Designing a minibinder against a bacterial pyridoxamine 5'-phosphate oxidase N-terminal domain-containing protein

The binder covers a surface of this protein built mainly from helices and loops, where nonpolar side chains lie among charged ones. The starting design has 82 residues and meets the target chiefly through its second and third helices. All structures and binding effects described here come from computation rather than measurement.

Target sequence: MREITEKEIRDFIAEWRWGTILAVDGNKPHAVEVSYASDDNYLYCGSRPGGRMAKCIKSNPNAAFKICDSDPEHKKWRAVIIEGVAERITNKEDILYFVRLLAKKMGRPENAFDALAGKIAENPEESNSIRIPLKIMSEKTNWA

Starting binder sequence: NEELKKIFEELLEEFKKELKKKLEEDGDDDDDEERIEKYVKFFDEVAKDAFKSFLSDPSFSDEEILDLIKDFLRFLFAMFQN

In silico complex, binder last:
């Protein structure tokens, strides 16, 4: 087991595209699996509108995001946990930016998911489009 | 064009059926039938708007639109089941 560099952490975040939002529901944990995208400063993701995760983030924005990659036999793995205060994305321009990051992350034309951005922007208070600063990151690996 | 619309409608109905089933089996404890129908309606509206957008862009071939809409539906499904 070795210490992972910040560059390796950032490369893993950029490479991967699926992970877990972790939030608090009162004094209980809650977690959901979501697609994500990132830039140099933030990890962006969203969950279903008006769902439990959306309610959790509204009531307590302290959150974490975990990505994990392992081989099927679990002999090699790497994991990153990003902790922070989730910021809800509610204005139209930032929603479009987020959705276009997702489209690019999936290797699609940047405007391919614009319909989603438009629909989120119609009712932003119900959606759970969030970003988490890439500041407090912890990692583990036995990735040779 | 007419064949593409038929394919999209069949895919959309299949995804909506599976989404509703998934939410009924594995959804939040607070989710009742009314709330689940609201999620399915949101899914339906977004998918239809995306399809209209793809159709209106002359730079996309029918094959490209089919590929994009399948991918978009899979993305939305993953988002809404959680």
């Amino acid at each position: 087991m070795r210490e992972i560099t910040e560059k390796e952490i950032r490369d893993f975040i950029a490479e991967w595209r699926w992970g877990t939002i972790l939030a608090v529901d009162g004094n209980k944990p809650h977690a959901v699996e979501v697609s994500y995208a990132s830039d140099d400063n933030y990890l962006y993701c969203g969950s279903r509108p008006g769902g439990r995760m959306a309610k959790c983030i509204k009531s307590n924005p302290n959150a974490a995001f975990k990505i994990c990659d392992s081989d099927p036999e679990h002999k090699k793995w790497r994991a990153v946990i990003i902790e922070g205060v989730a910021e809800r994305i509610t204005n139209k321009e930032d929603i479009l930016y987020f959705v276009r990051l997702l489209a690019k992350k999936m290797g699609r034309p940047e405007n391919a998911f614009d319909a989603l951005a438009g629909k989120i922007a119609e009712n932003p208070e119900e959606s759970n489009s969030i970003r988490i600063p890439l500041k407090i990151m912890s990692e583990k690996t036995n990735w040779a | 064009n007419e064949e593409l619309k038929k394919i999209f409608e069949e895919l959309l109905e299949e995804f909506k059926k599976e989404l509703k089933k998934k939410l009924e089996e594995d959804g939040d404890d607070d989710d009742d039938e009314e709330r689940i129908e609201k999620y399915v309606k949101f899914f339906d509206e977004v998918a239809k708007d995306a399809f209209k957008s793809f159709l209106s862009d002359p730079s996309f071939s029918d094959e490209e639109i089919l590929d994009l809409i399948k991918d978009f539906l899979r993305f939305l499904f993953a988002m809404f089941q959680n």

Each round mutates the current lead, the best design so far, and is judged against it. Mutations always refer to the binder.

Round 1. L76Y, in helix 3, is predicted to reduce binding. Tyr76 rests against the target's Leu116 as the leucine did, but binder Asp28 and Phe75 lose their contacts with target Arg52 and Leu102, respectively. The larger ring may shift the fit without finding a new partner. Leucine stays.

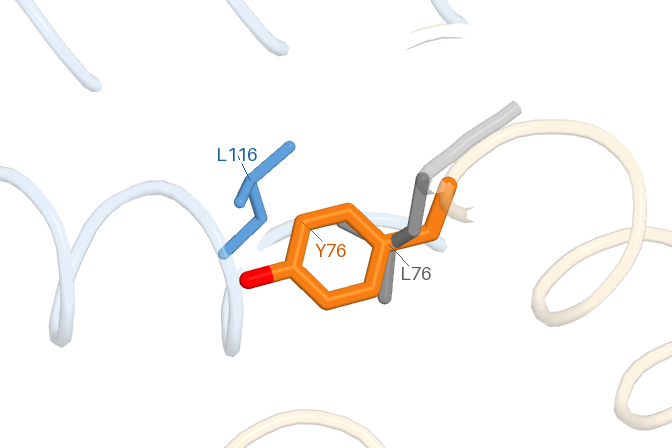
L76Y beside target Leu116, with the old side chain in gray, the new one in orange and target residues in blue. Throughout, dashed lines are the polar contacts of just the one model drawn; only those that persist from model to model count as bonds in the text.

Round 2. For the F54M variant, predicted binding strength persists. Phe54, in helix 2, lies against the target's Ala112, which methionine only grazes. This contact seems to contribute little, and the lead is unchanged.

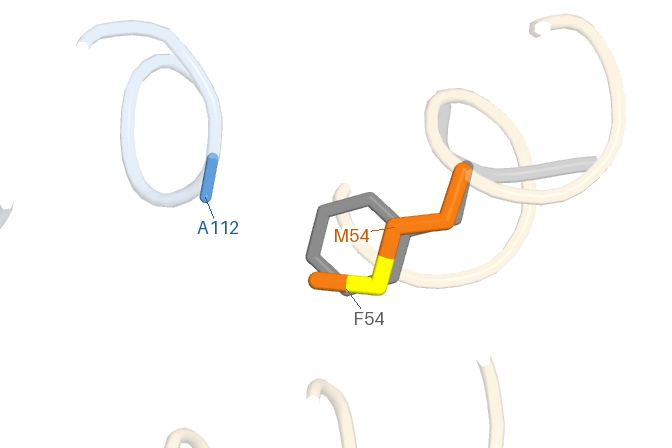
F54M near target Ala112.

Round 3. A78V and F80R, both in helix 3, together compromise predicted affinity. Ala78 touched the target's Trp18, while Phe80 lay against its Arg48 and Pro49 and made a backbone hydrogen bond to Arg48. The variant cannot be placed reliably on the target. Repulsion between arginines is plausible, but neither mutation can be singled out, and both are dropped.

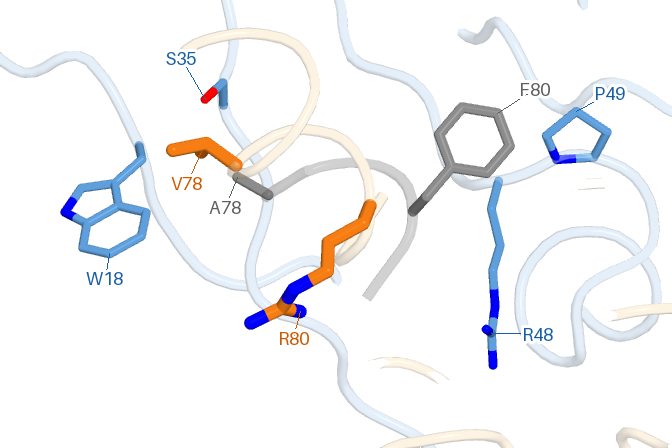
A78V and F80R with target Trp18, Ser35, Arg48 and Pro49.

Round 4. As a result of Q81R, predicted affinity is neither gained nor lost. This residue at the end of helix 3 bonds to the target's Arg48 through its backbone, which arginine can do equally well. Neighboring hydrogen bonds rearrange to no net effect, and glutamine stays.

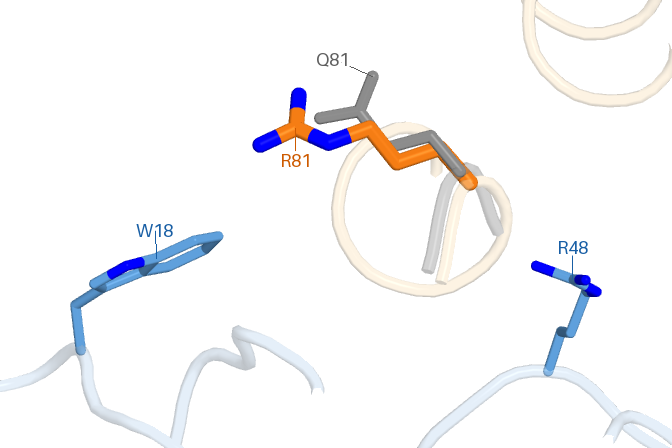
Q81R with target Trp18 and Arg48.

Round 5. F80Y gives an equivalent binder in the prediction. The ring still covers the target's Arg48 and Pro49, although the backbone hydrogen bond disappears. Ring packing may matter more than that bond. Phenylalanine is retained.

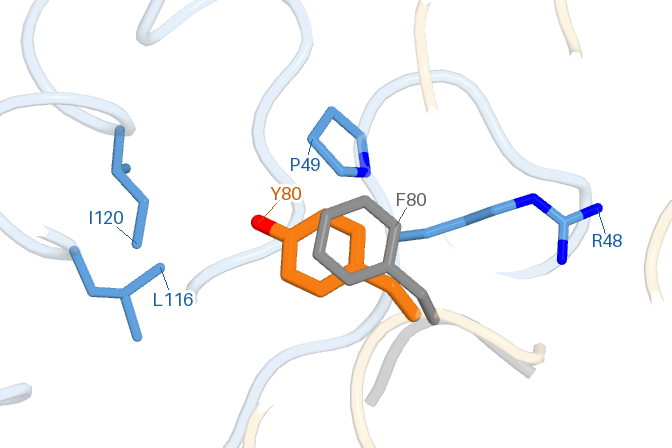
F80Y with target Arg48, Pro49, Leu116 and Ile120.

Round 6. After D71F and Q81L, both in helix 3, predicted binding improves. Asp71 formed a salt bridge with the target's Arg108; Phe71 instead packs against Met106, Arg108 and Phe113. Leu81 gives up the backbone bond to target Arg48 and has no lasting partner. Burying nonpolar surface at 71 is the likelier benefit, though the pair is not separated. Both enter the current lead.

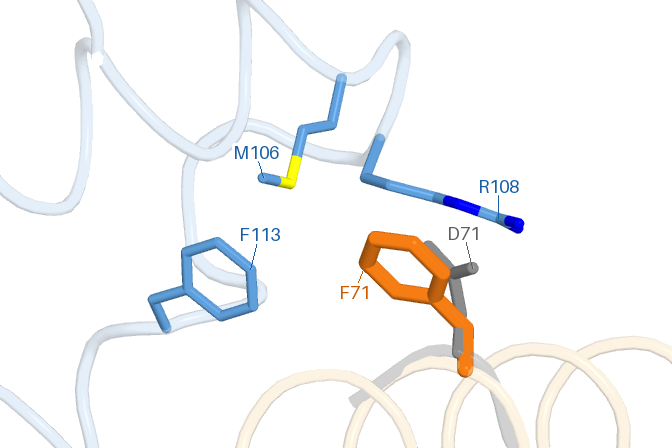
D71F with target Met106, Arg108 and Phe113.

Round 7. For the variant with F71E and F75Y, predicted binding strength shrinks. Glu71 restores the salt bridge to the target's Arg108. Tyr75, a helical turn away, keeps target Leu102 and Met106 and adds Ser35 and Leu116. Neither residue now touches target Phe113, which may explain the loss. Both phenylalanines stay.

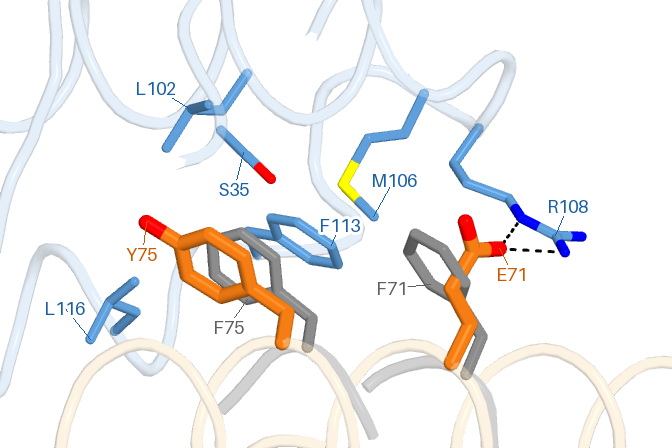
F71E and F75Y with target Ser35, Leu102, Met106, Arg108, Phe113 and Leu116.

Round 8. The F71I mutation compromises predicted affinity. Isoleucine keeps the target's Arg108 but reaches neither Met106 nor Phe113. This single change suggests that hydrophobicity alone is insufficient here, and that the ring's size and shape matter. Phe71 remains.

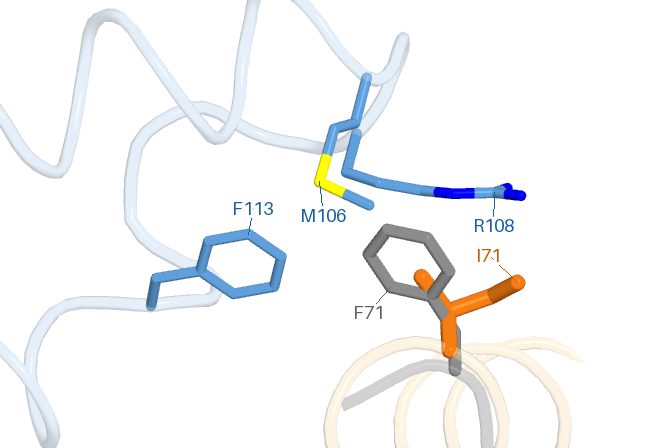
F71I with target Met106, Arg108 and Phe113.

Round 9. As a result of L68I and N82A, predicted affinity is lost. In helix 3, Ile68 contacts the target's Pro109 as leucine did. At the C-terminus, alanine loses the hydrogen bond from Asn82 to the backbone of target Glu33. Either that loss or isoleucine's poorer suitability for a helix could be responsible. Neither mutation is kept.

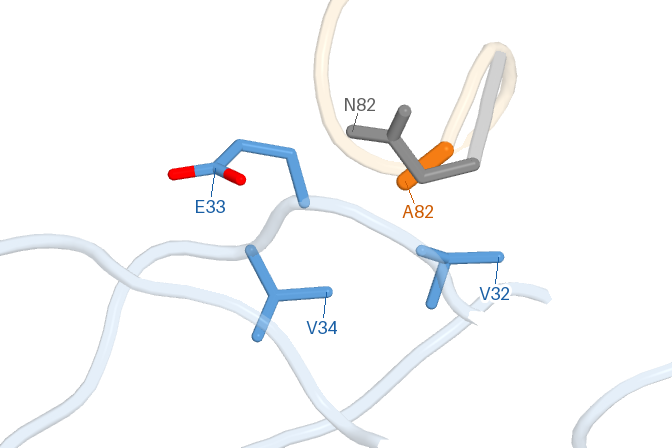
N82A with target Val32, Glu33 and Val34.

Round 10. Relative to the current lead, F60Y gives an equivalent predicted binder. This loop residue still lies on the target's Pro109 and adds a hydrogen bond to its Asn111. Such a bond may merely replace one with water. The lead keeps phenylalanine.

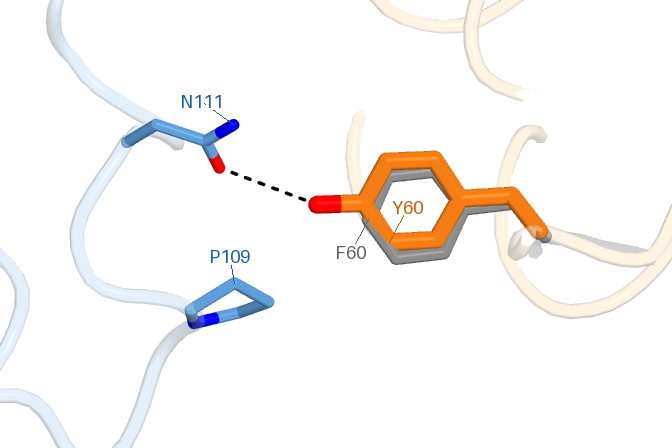
F60Y with target Pro109 and Asn111.

Round 11. Predicted binding improves after V46A, in helix 2. Valine touched the target's Leu116 and Lys119, whereas alanine touches only Lys119. Meanwhile, binder Phe42 gains target Ile120, and binder Met79 gains target Ser47. A smaller side chain that favors helices may let its neighbors settle more closely. Ala46 joins the lead.

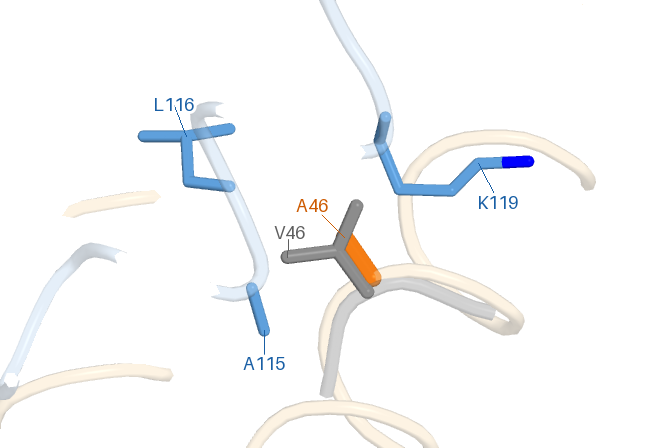
V46A with target Ala115, Leu116 and Lys119.

Round 12. For the variant with F42W and A46N, predicted binding strength shrinks sharply. Phe42 fitted among the target's Pro49, Leu116, Lys119 and Ile120, with Ala46 also against Lys119. No dependable bound arrangement emerges for the variant. Enlarging adjacent residues on helix 2 may crowd this site, and both changes are discarded.

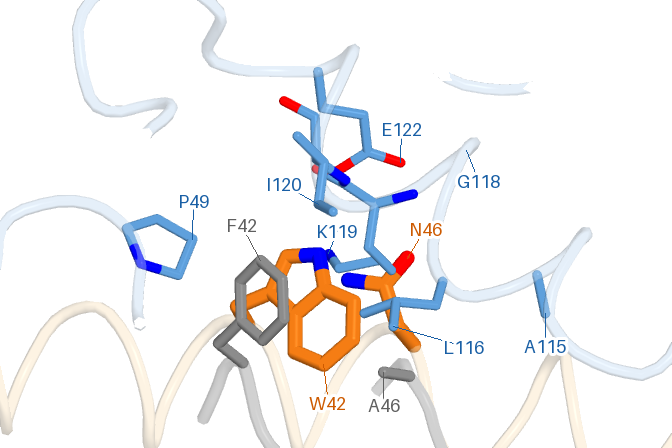
F42W and A46N, laid onto the earlier design's pose, with target Pro49, Leu116, Lys119, Ile120 and nearby residues.

Round 13. D31M and Y39T together compromise predicted affinity. In the loop before helix 2, Met31 replaces a salt bridge to the target's Arg48 with packing. Tyr39, within that helix, lay against target Arg48 and hydrogen-bonded to the backbone of Gly50; threonine only brushes Pro49. It is probably too short for either job, though its effect is not isolated. The lead stands.

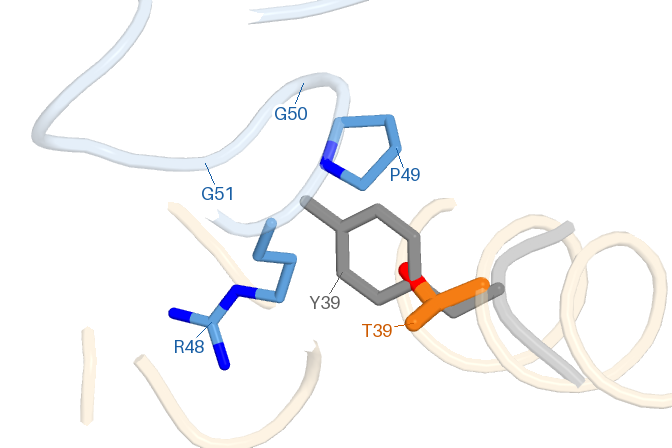
Y39T with target Arg48, Pro49, Gly50 and Gly51.

Round 14. As a result of D31L and S53E, predicted affinity is gained. Leu31 also trades the salt bridge for packing on the target's Arg48, while binder Tyr39 moves its hydrogen bond to the backbone of target Pro49. In helix 2, Ser53 had no regular partner, and Glu53 sits near the like charge of target Asp114. The contacts do not clearly explain the gain, but they suggest that the salt bridge is dispensable and that Y39T was the liability in round 13. Both mutations are carried forward.

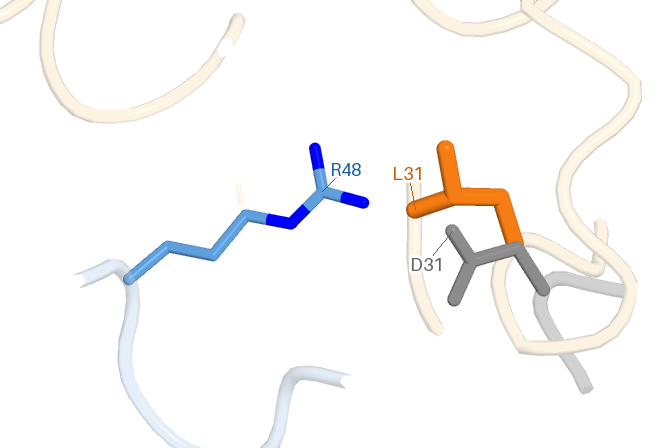
D31L beside target Arg48.

Round 15. Relative to the current lead, D67W with N82Y makes a far poorer predicted binder. Trp67, in helix 3, leans on the target's Arg108 but forfeits the aspartate's salt bridge. Residue 82 only skims target Val32 and Glu33, before and after. Losing the charge pair is the likelier cause, although the pair of mutations leaves this uncertain. Both are rejected.

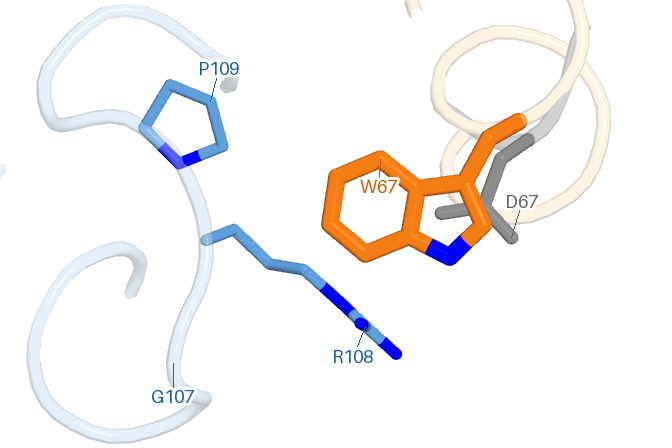
D67W with target Gly107, Arg108 and Pro109.

Round 16. Predicted binding is reduced after D26N and F42Y. Asp26, in helix 1, scarcely reached the target's Arg48, and asparagine makes no persistent contact. Tyr42 keeps target Lys119 and picks up Pro49, but leaves Leu116 and Ile120. Its hydroxyl may be unwelcome beside these nonpolar residues, though D26N could contribute. Neither is adopted.

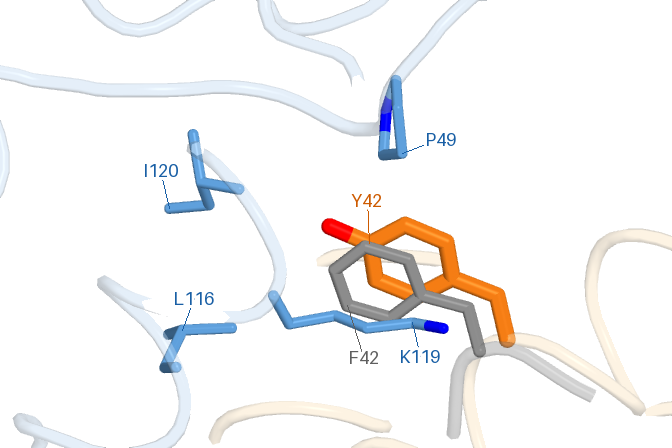
F42Y with target Pro49, Leu116, Lys119 and Ile120.

Round 17. For the F42W variant, predicted binding strength shrinks. Tryptophan keeps the target's Leu116, Lys119 and Ile120 and adds Pro49. However, binder Glu45 stops packing against target Lys119, and binder Asp49 approaches the like charge of target Glu122. The bulkier ring may displace its helix. The milder loss than in round 12 suggests that A46N added to the damage there. Phe42 stays.

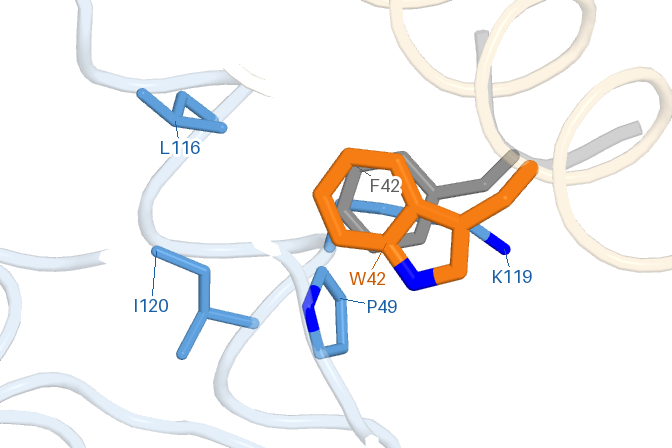
F42W with target Pro49, Leu116, Lys119 and Ile120.

Round 18. F71L and F75Y together compromise predicted affinity. Leu71 keeps the target's Met106, Arg108 and Phe113, while Tyr75 keeps Leu102, Met106 and Phe113 and adds Ser35 and Leu116. The contacts do not explain the loss. Leucine may fill the space less well, or the tyrosine hydroxyl may be costly to bury. Both are dropped.

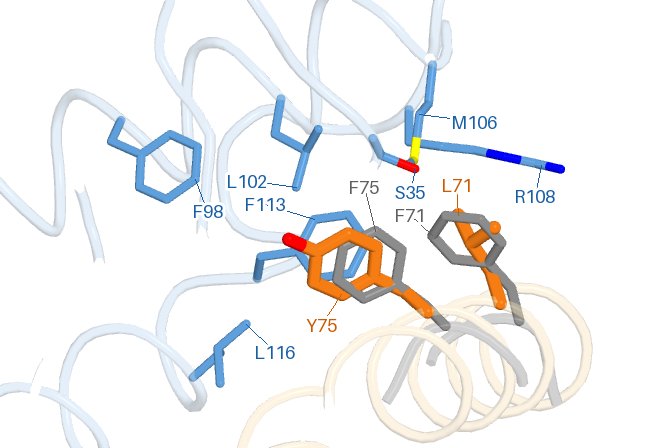
F71L and F75Y with target Ser35, Phe98, Leu102, Met106, Arg108, Phe113 and Leu116.

The best design is the lead from round 14, carrying D31L, V46A, S53E, D71F and Q81L. It is predicted to bind far better than the starting design, with a confidently modelled interface.

Final binder sequence: NEELKKIFEELLEEFKKELKKKLEEDGDDDLDEERIEKYVKFFDEAAKDAFKEFLSDPSFSDEEILDLIKFFLRFLFAMFLN

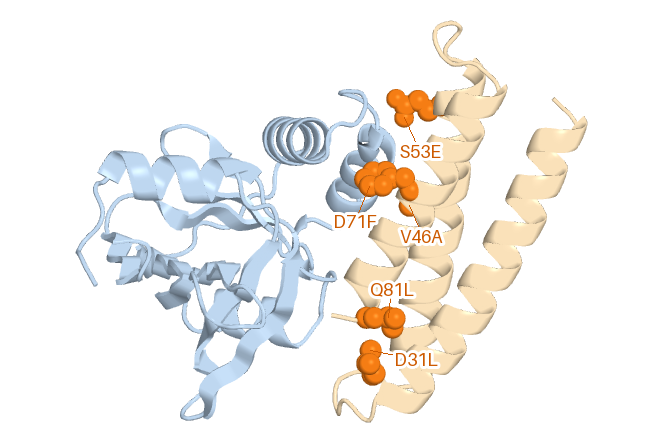
The final complex, with the target in pale blue, the binder in pale orange and side chains that differ from the start as orange spheres.

The predictions favor a binder that covers this target's nonpolar patches with closely fitting rings. Phenylalanines at binder positions 71, 72 and 75 together cover target Leu102, Met106, Phe113 and Leu116. Binder Phe42 fits against target Leu116, Lys119 and Ile120, and a small alanine is preferred beside it at 46. Binder Tyr39 and Phe80, with leucine at 31, enclose the target's loop at Arg48 and Pro49. An acid at binder position 67 appears worth keeping for target Arg108, whereas those at 31 and 71 can give way to nonpolar residues. Binder positions 54, 60, 80 and 81 tolerate some variation.

The predictions disfavor tryptophan at binder position 42, isoleucine at 71 and tyrosine at 76. With less certainty, because they were tested only in pairs, they also argue against tyrosine at 42 or 75, asparagine at 46, threonine at 39, tryptophan at 67 and arginine at 80.